# Antibody Fv recognition of a PRC-barrel domain containing protein

The target was a PRC-barrel domain containing protein: MTPSPLLYIKDNIYNLRALDRIVGGYLYDSMNDEVGRVKGLMVEPETYRTRYLVYVNGGMMFTEGKIIILPREMYDPIDSARIKSSKKRESIQQAPSPRDFDHLTREDEMLILGYFDLKPYWDTETNESLAL

Starting Fv (heavy chain H: and light chain L:, each numbered sequentially): VH: DVQLQESGPSLVKPSQTLSLTCSVTGDTSRENRWSWIRKFPGNRLEYMGYVNTKGKTNYNPSLKSRISITRDTSKNQYYLDLNSVTTEDTATYYCANGRLSYWGQGTLVTVSA VL: DIVLTQSPATLSVTPGNSVSLSCRASQSISLYLHWYQQKSHESPRLLIKYAALLQSGIPSRFSGSGSGTDFTLSINSVETEDFGMYFCQQSKSRPYTFGGGTKLEIK

All structures and binding changes described here were computed from modelled interfaces, not measured.

## H:N32D + H:R99L + L:A52Q

The verdict on these replacements was improved predicted binding, and the variant became the template for further changes. H:Asp32 turned a hydrogen bond to target Lys119 into a salt bridge. H:Leu99 rested against the same lysine and L:Gln52 against target Leu111, where neither predecessor had held a steady contact. Removing a positive charge and adding a negative one probably suited Lys119, although no replacement could be credited alone.

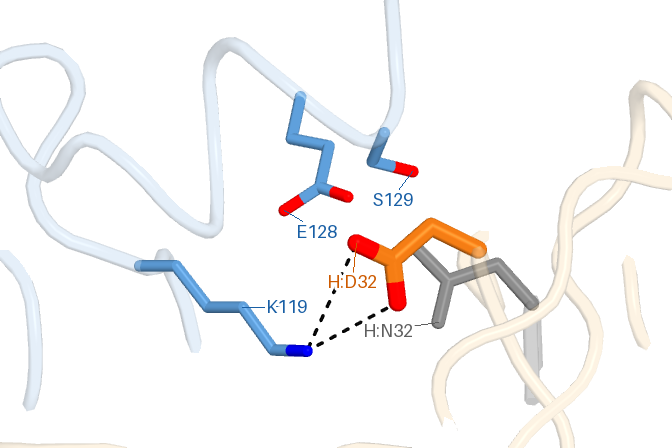
H:N32D, with the old side chain in gray, the new in orange, and target Lys119, Glu128 and Ser129 in blue. These views use one predicted model apiece and draw its polar contacts as dashes; the text follows the consensus of the predictions, so the two can differ.

## H:G98T + L:L31K + L:L53F

With these changes in place, the Fv was predicted to bind far worse, and the template was kept. No reliable complex emerged. H:Gly98 had only grazed target Lys119, whereas L:Leu31 had lain against target Glu107, Met110 and Leu111, and L:Leu53 against Leu111 and Gly114. Charge or extra bulk may have disrupted this largely nonpolar helical contact.

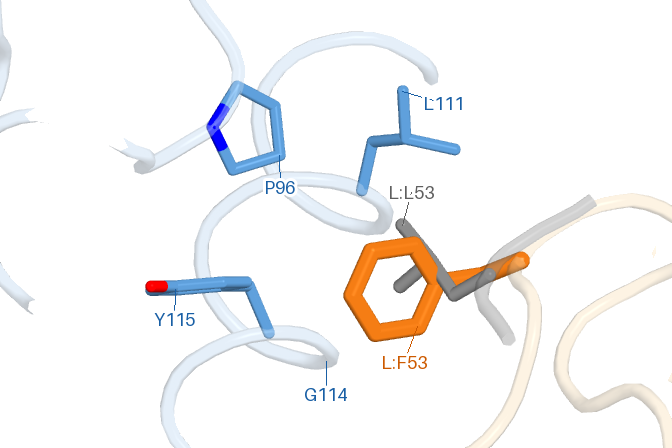
L:L53F with target Pro96, Leu111, Gly114 and Tyr115.

## L:L31R + L:K49M

Set against the template, this variant was a far weaker predicted binder and was dropped. Its placement was uncertain. Methionine could not reproduce the salt bridge from framework residue L:Lys49 to target Asp117, or its hydrogen bond to the Gly114 backbone, while arginine put charge where leucine had packed.

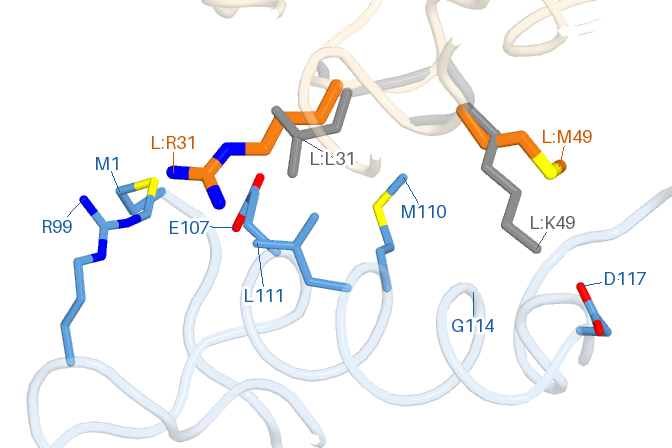
L:L31R + L:K49M laid onto the template's pose, with target Glu107, Leu111, Gly114 and Asp117.

## H:K54R + L:Y32G

The computed verdict was reduced binding, so the template stood. L:Tyr32 had covered target Met110 and Pro120; glycine held no lasting contact, and the pose shifted. H:Lys54 had merely brushed the target's C-terminal end, and arginine found no steady partner, making the missing ring the likelier cause.

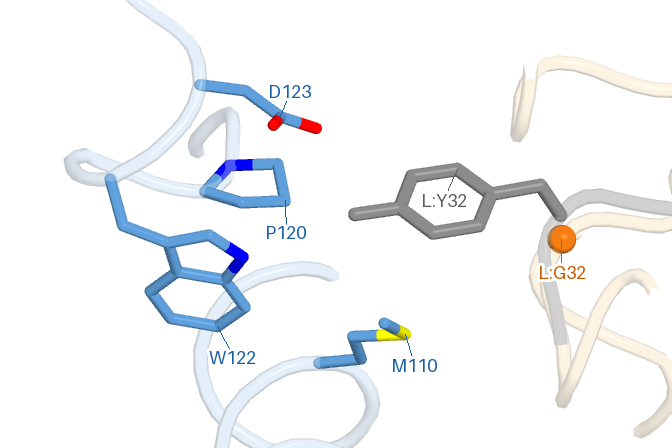
L:Y32G with target Met110, Pro120, Trp122 and Asp123.

## H:R33E + L:R94Y

With this pair installed, the Fv was expected to bind better and became the template. H:Arg33 had hydrogen-bonded to the target's Glu125 backbone but held a like charge near Lys119. H:Glu33 formed a salt bridge to that lysine, taking over from H:Asp32. L:Tyr94 gave up the arginine's contacts with target Glu125 and Glu128 and only skimmed Lys119, while H:Lys54 picked up Glu128. Relief of repulsion was a plausible explanation, though not tested alone.

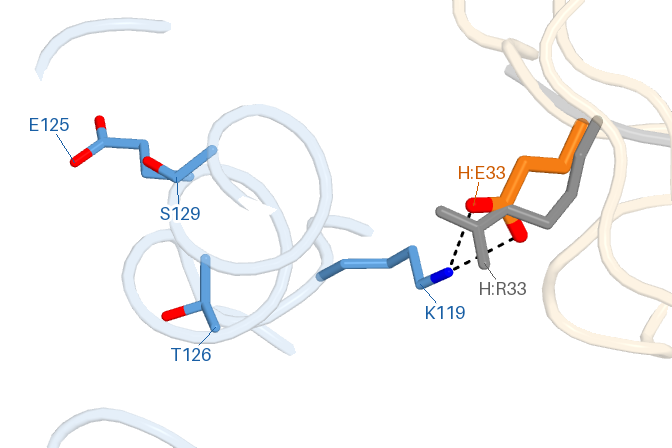
H:R33E with target Lys119, Glu125, Thr126 and Ser129.

## H:R30Q + L:Y50W

This variant was a weaker modelled binder than the template and was set aside. L:Trp50 kept the tyrosine's contacts with target Met110 and Gly114 and added Pro120. H:Gln30 removed a like charge near target Lys87 but lost the arginine's hydrogen bond to the Phe116 backbone, a loss that may have outweighed any gain.

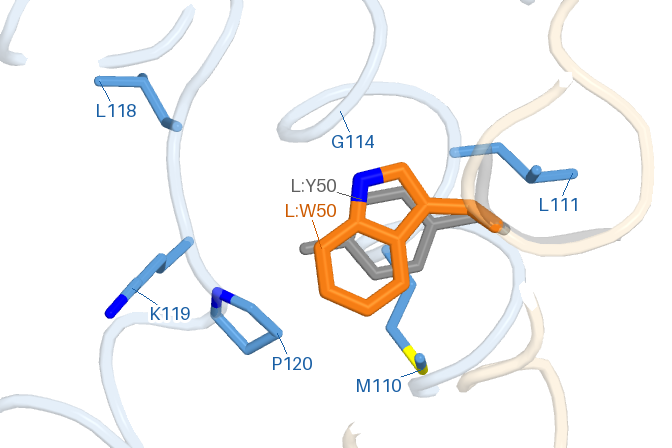
L:Y50W with target Met110, Gly114 and Pro120.

## L:Y32N + L:K49N

The verdict was sharply reduced predicted binding, and neither replacement was kept. No dependable binding mode was found. L:Tyr32 had packed against target Met110 and hydrogen-bonded to Trp122 and Asp123, while L:Lys49 had paired with Asp117. Short, neutral asparagine probably filled neither role.

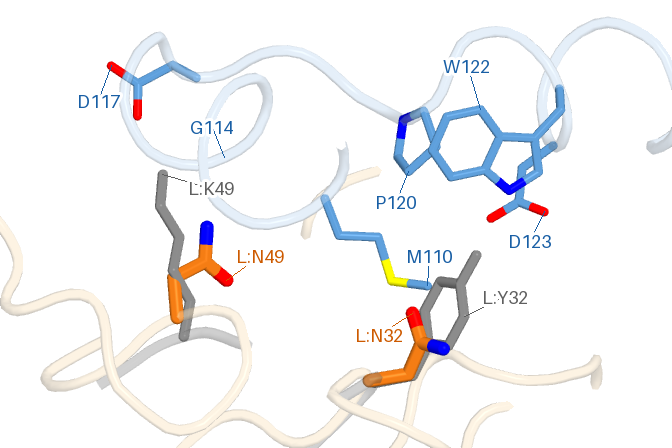
L:Y32N + L:K49N with target Met110, Asp117, Trp122 and Asp123.

## H:K54R + L:L31K + L:Y32W

Carrying these replacements, the Fv was predicted to bind far worse and was discarded. Its contacts could not be assigned confidently. Lysine again replaced the nonpolar L:Leu31, tryptophan lacked the hydroxyl of L:Tyr32, and the H:Lys54 bridge to target Glu128 was at risk. Any of these could have contributed.

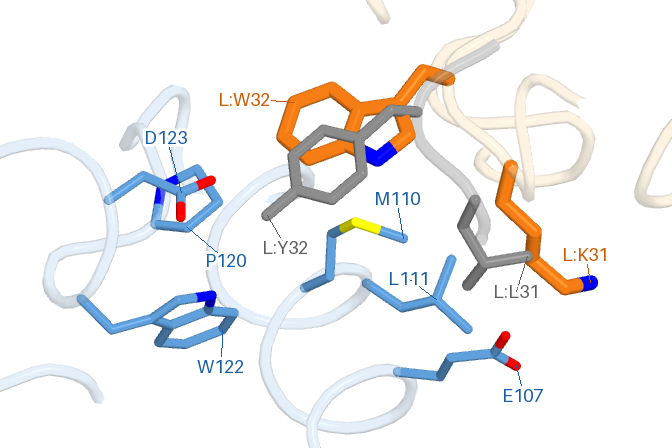
L:Y32W + L:L31K with target Glu107, Met110, Leu111 and Asp123.

## H:Y50L + L:K49H + L:L53Y

Beside the template, which was retained, this variant was a much weaker computed binder. Its orientation remained unresolved. H:Tyr50 had scarcely reached target Asn127, so suspicion fell on the light chain. Histidine, shorter and mostly neutral, was unlikely to preserve the bridge to target Asp117, and tyrosine may have crowded Leu111 and Gly114.

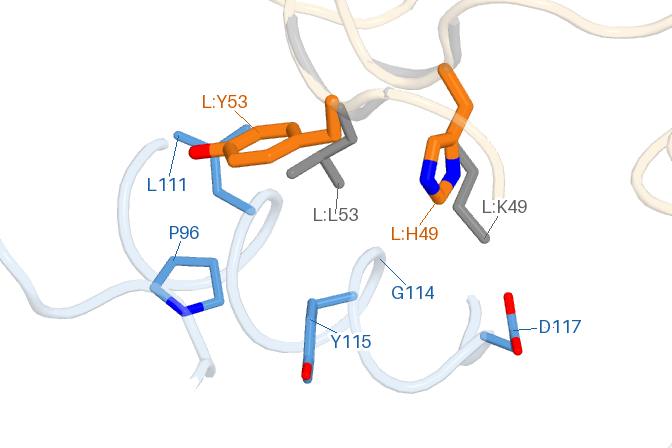
L:L53Y + L:K49H laid onto the template's pose, with target Leu111, Gly114 and Asp117.

## H:L99I + L:S30L

The predicted result was reduced binding, leaving the template unchanged. H:Ile99 still lay against target Lys119, but L:Leu30 lost the serine's hydrogen bond to target Glu107 and gained no steady contact. That was the more visible cost, although altered branching at H:99 might also have mattered.

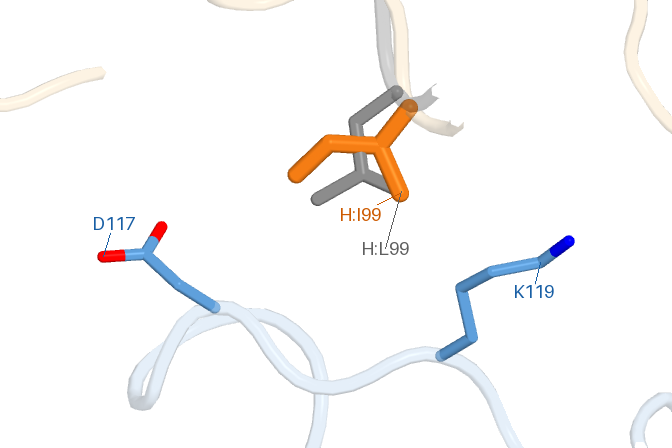
H:L99I with target Asp117 and Lys119.

## H:R30F + H:Y50M

With both changes made, the Fv was expected to bind worse and was not carried forward. H:Phe30 traded the hydrogen bond to the target's Phe116 backbone for packing against Glu73, Met74 and Leu118. H:Met50 lost a marginal contact with target Asn127, and H:Asp32 regained its bridge to Lys119. The contacts did not clearly explain the decline, though both variants lacking H:Arg30 fared worse.

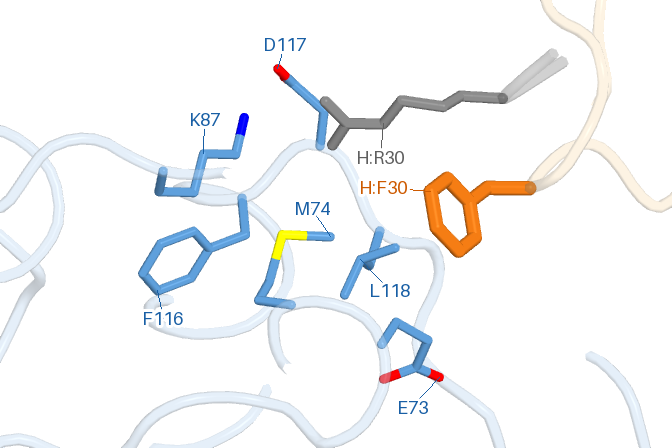
H:R30F with target Glu73, Met74, Phe116 and Leu118.

## H:E33Y + H:L99H + L:L53I

Relative to the template, this variant was a far weaker predicted binder and was rejected. It yielded no trustworthy structure. Two partners of target Lys119 changed together, the charged H:Glu33 and the nonpolar H:Leu99, so the effect of isoleucine beside target Leu111 and Gly114 could not be separated.

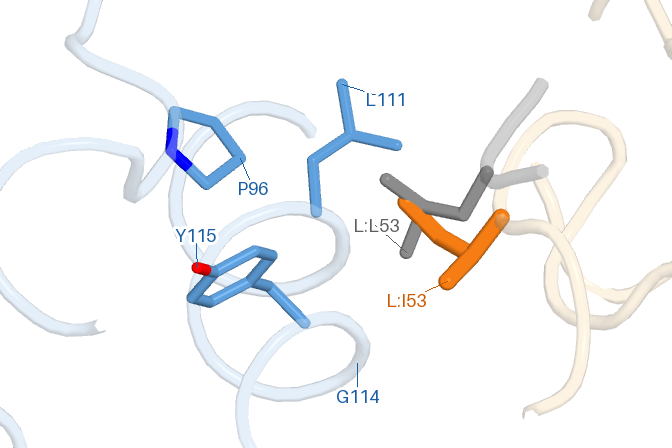
L:L53I with target Pro96, Leu111, Gly114 and Tyr115.

## H:K54R + L:L31R

The modelled verdict was greatly reduced binding, and the template stayed. L:Arg31 formed a salt bridge with target Glu107 but surrendered the leucine's contact with Leu111, while H:Arg54 lost the bridge to target Glu128. The new ion pair apparently did not repay those losses.

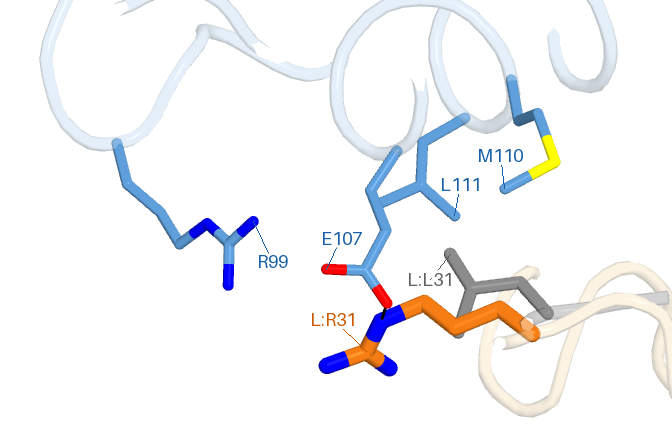
L:L31R with target Arg99, Glu107, Met110 and Leu111.

## H:K56S + L:L31Y

With this pair in place, the Fv was computed to bind far worse, and both changes were abandoned. H:Ser56 loosened the lysine's contact with target Ala131. L:Tyr31 touched target Glu107 and Met110 but no longer Leu111. Since lysine, arginine and tyrosine at L:31 all accompanied large declines, leucine's aliphatic fit probably mattered, though it was never replaced alone.

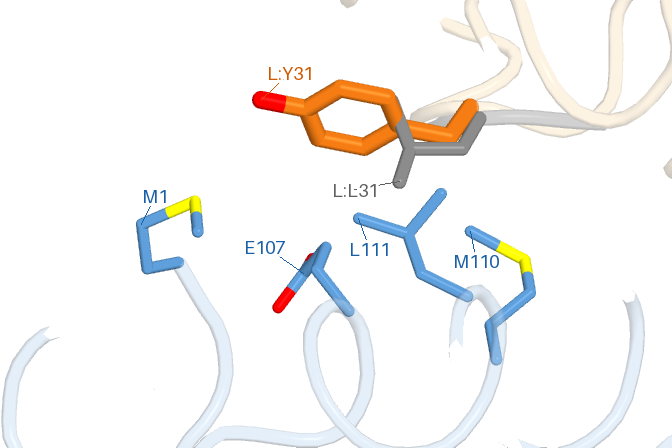
L:L31Y with target Glu107, Met110 and Leu111.

## L:Y50W + L:Q55N

Set against the template, this variant was a stronger predicted binder and succeeded it. The larger L:Trp50 ring again reached target Pro120 as well as Met110 and Gly114; neither amide at L:55 engaged the target steadily. H:Leu99 gained contact with target Asp117 and L:Leu53 with Tyr115, while L:Ser30 lost its hydrogen bond. Broader aromatic packing plausibly helped, implicating H:R30Q in the earlier decline, but an indirect effect of L:Asn55 remained possible.

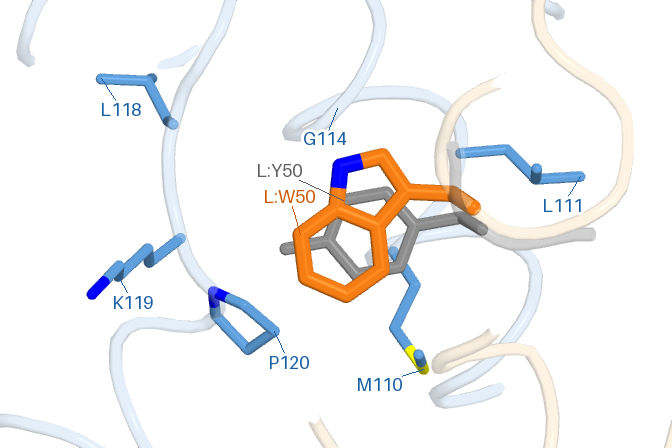
L:Y50W with target Met110, Leu111, Gly114 and Pro120.

## L:Y32W + L:K49N

The verdict was much reduced predicted binding, and the template was retained. The Fv could not be placed with confidence. Asparagine removed the charge facing target Asp117, and tryptophan may have fitted poorly where L:Tyr32 had met target Met110, Pro120 and Asp123.

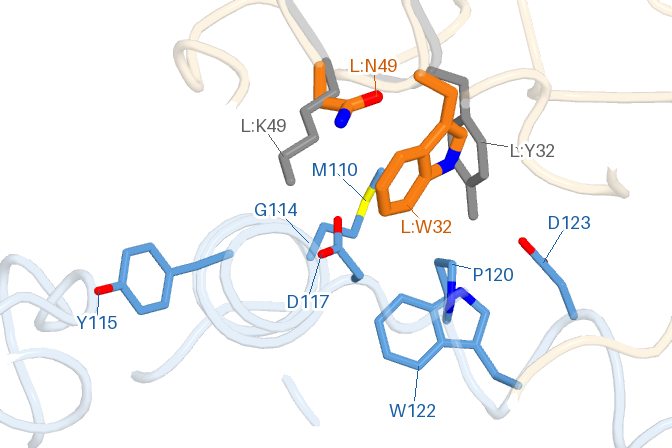
L:Y32W + L:K49N laid onto the template's pose, with target Met110, Asp117, Pro120 and Asp123.

## What the predictions favored

The best design carried H:N32D + H:R33E + H:R99L + L:Y50W + L:A52Q + L:Q55N + L:R94Y. It was predicted to bind far better than the starting Fv, through a confidently modelled interface.

Final Fv: VH: DVQLQESGPSLVKPSQTLSLTCSVTGDTSREDEWSWIRKFPGNRLEYMGYVNTKGKTNYNPSLKSRISITRDTSKNQYYLDLNSVTTEDTATYYCANGLLSYWGQGTLVTVSA VL: DIVLTQSPATLSVTPGNSVSLSCRASQSISLYLHWYQQKSHESPRLLIKWAQLLNSGIPSRFSGSGSGTDFTLSINSVETEDFGMYFCQQSKSYPYTFGGGTKLEIK

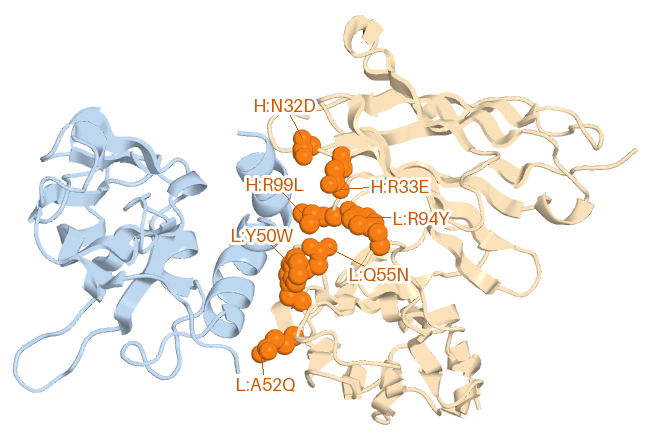
The final complex, with the target pale blue, the binder pale orange and side chains differing from the start as orange spheres.

On the target's helical face from Glu107 to Tyr115, the predictions favored leucines at L:31 and L:53, with L:Gln52 alongside. Across target Met110 and Pro120 they favored aromatic rings: tryptophan at L:50, and at L:32 a tyrosine that also hydrogen-bonded to Asp123. The target loop called for complementary charges, with L:Lys49 facing Asp117, H:Glu33 facing Lys119, and nonpolar H:Leu99 lying against both.

Because replacements always came in groups, preferences at single positions remained inferences. The predictions argued most consistently against basic or aromatic residues at L:31, loss of the L:49 charge and replacement of L:Tyr32. More tentatively, they disfavored positive charge beside target Lys119 and removal of H:Arg30.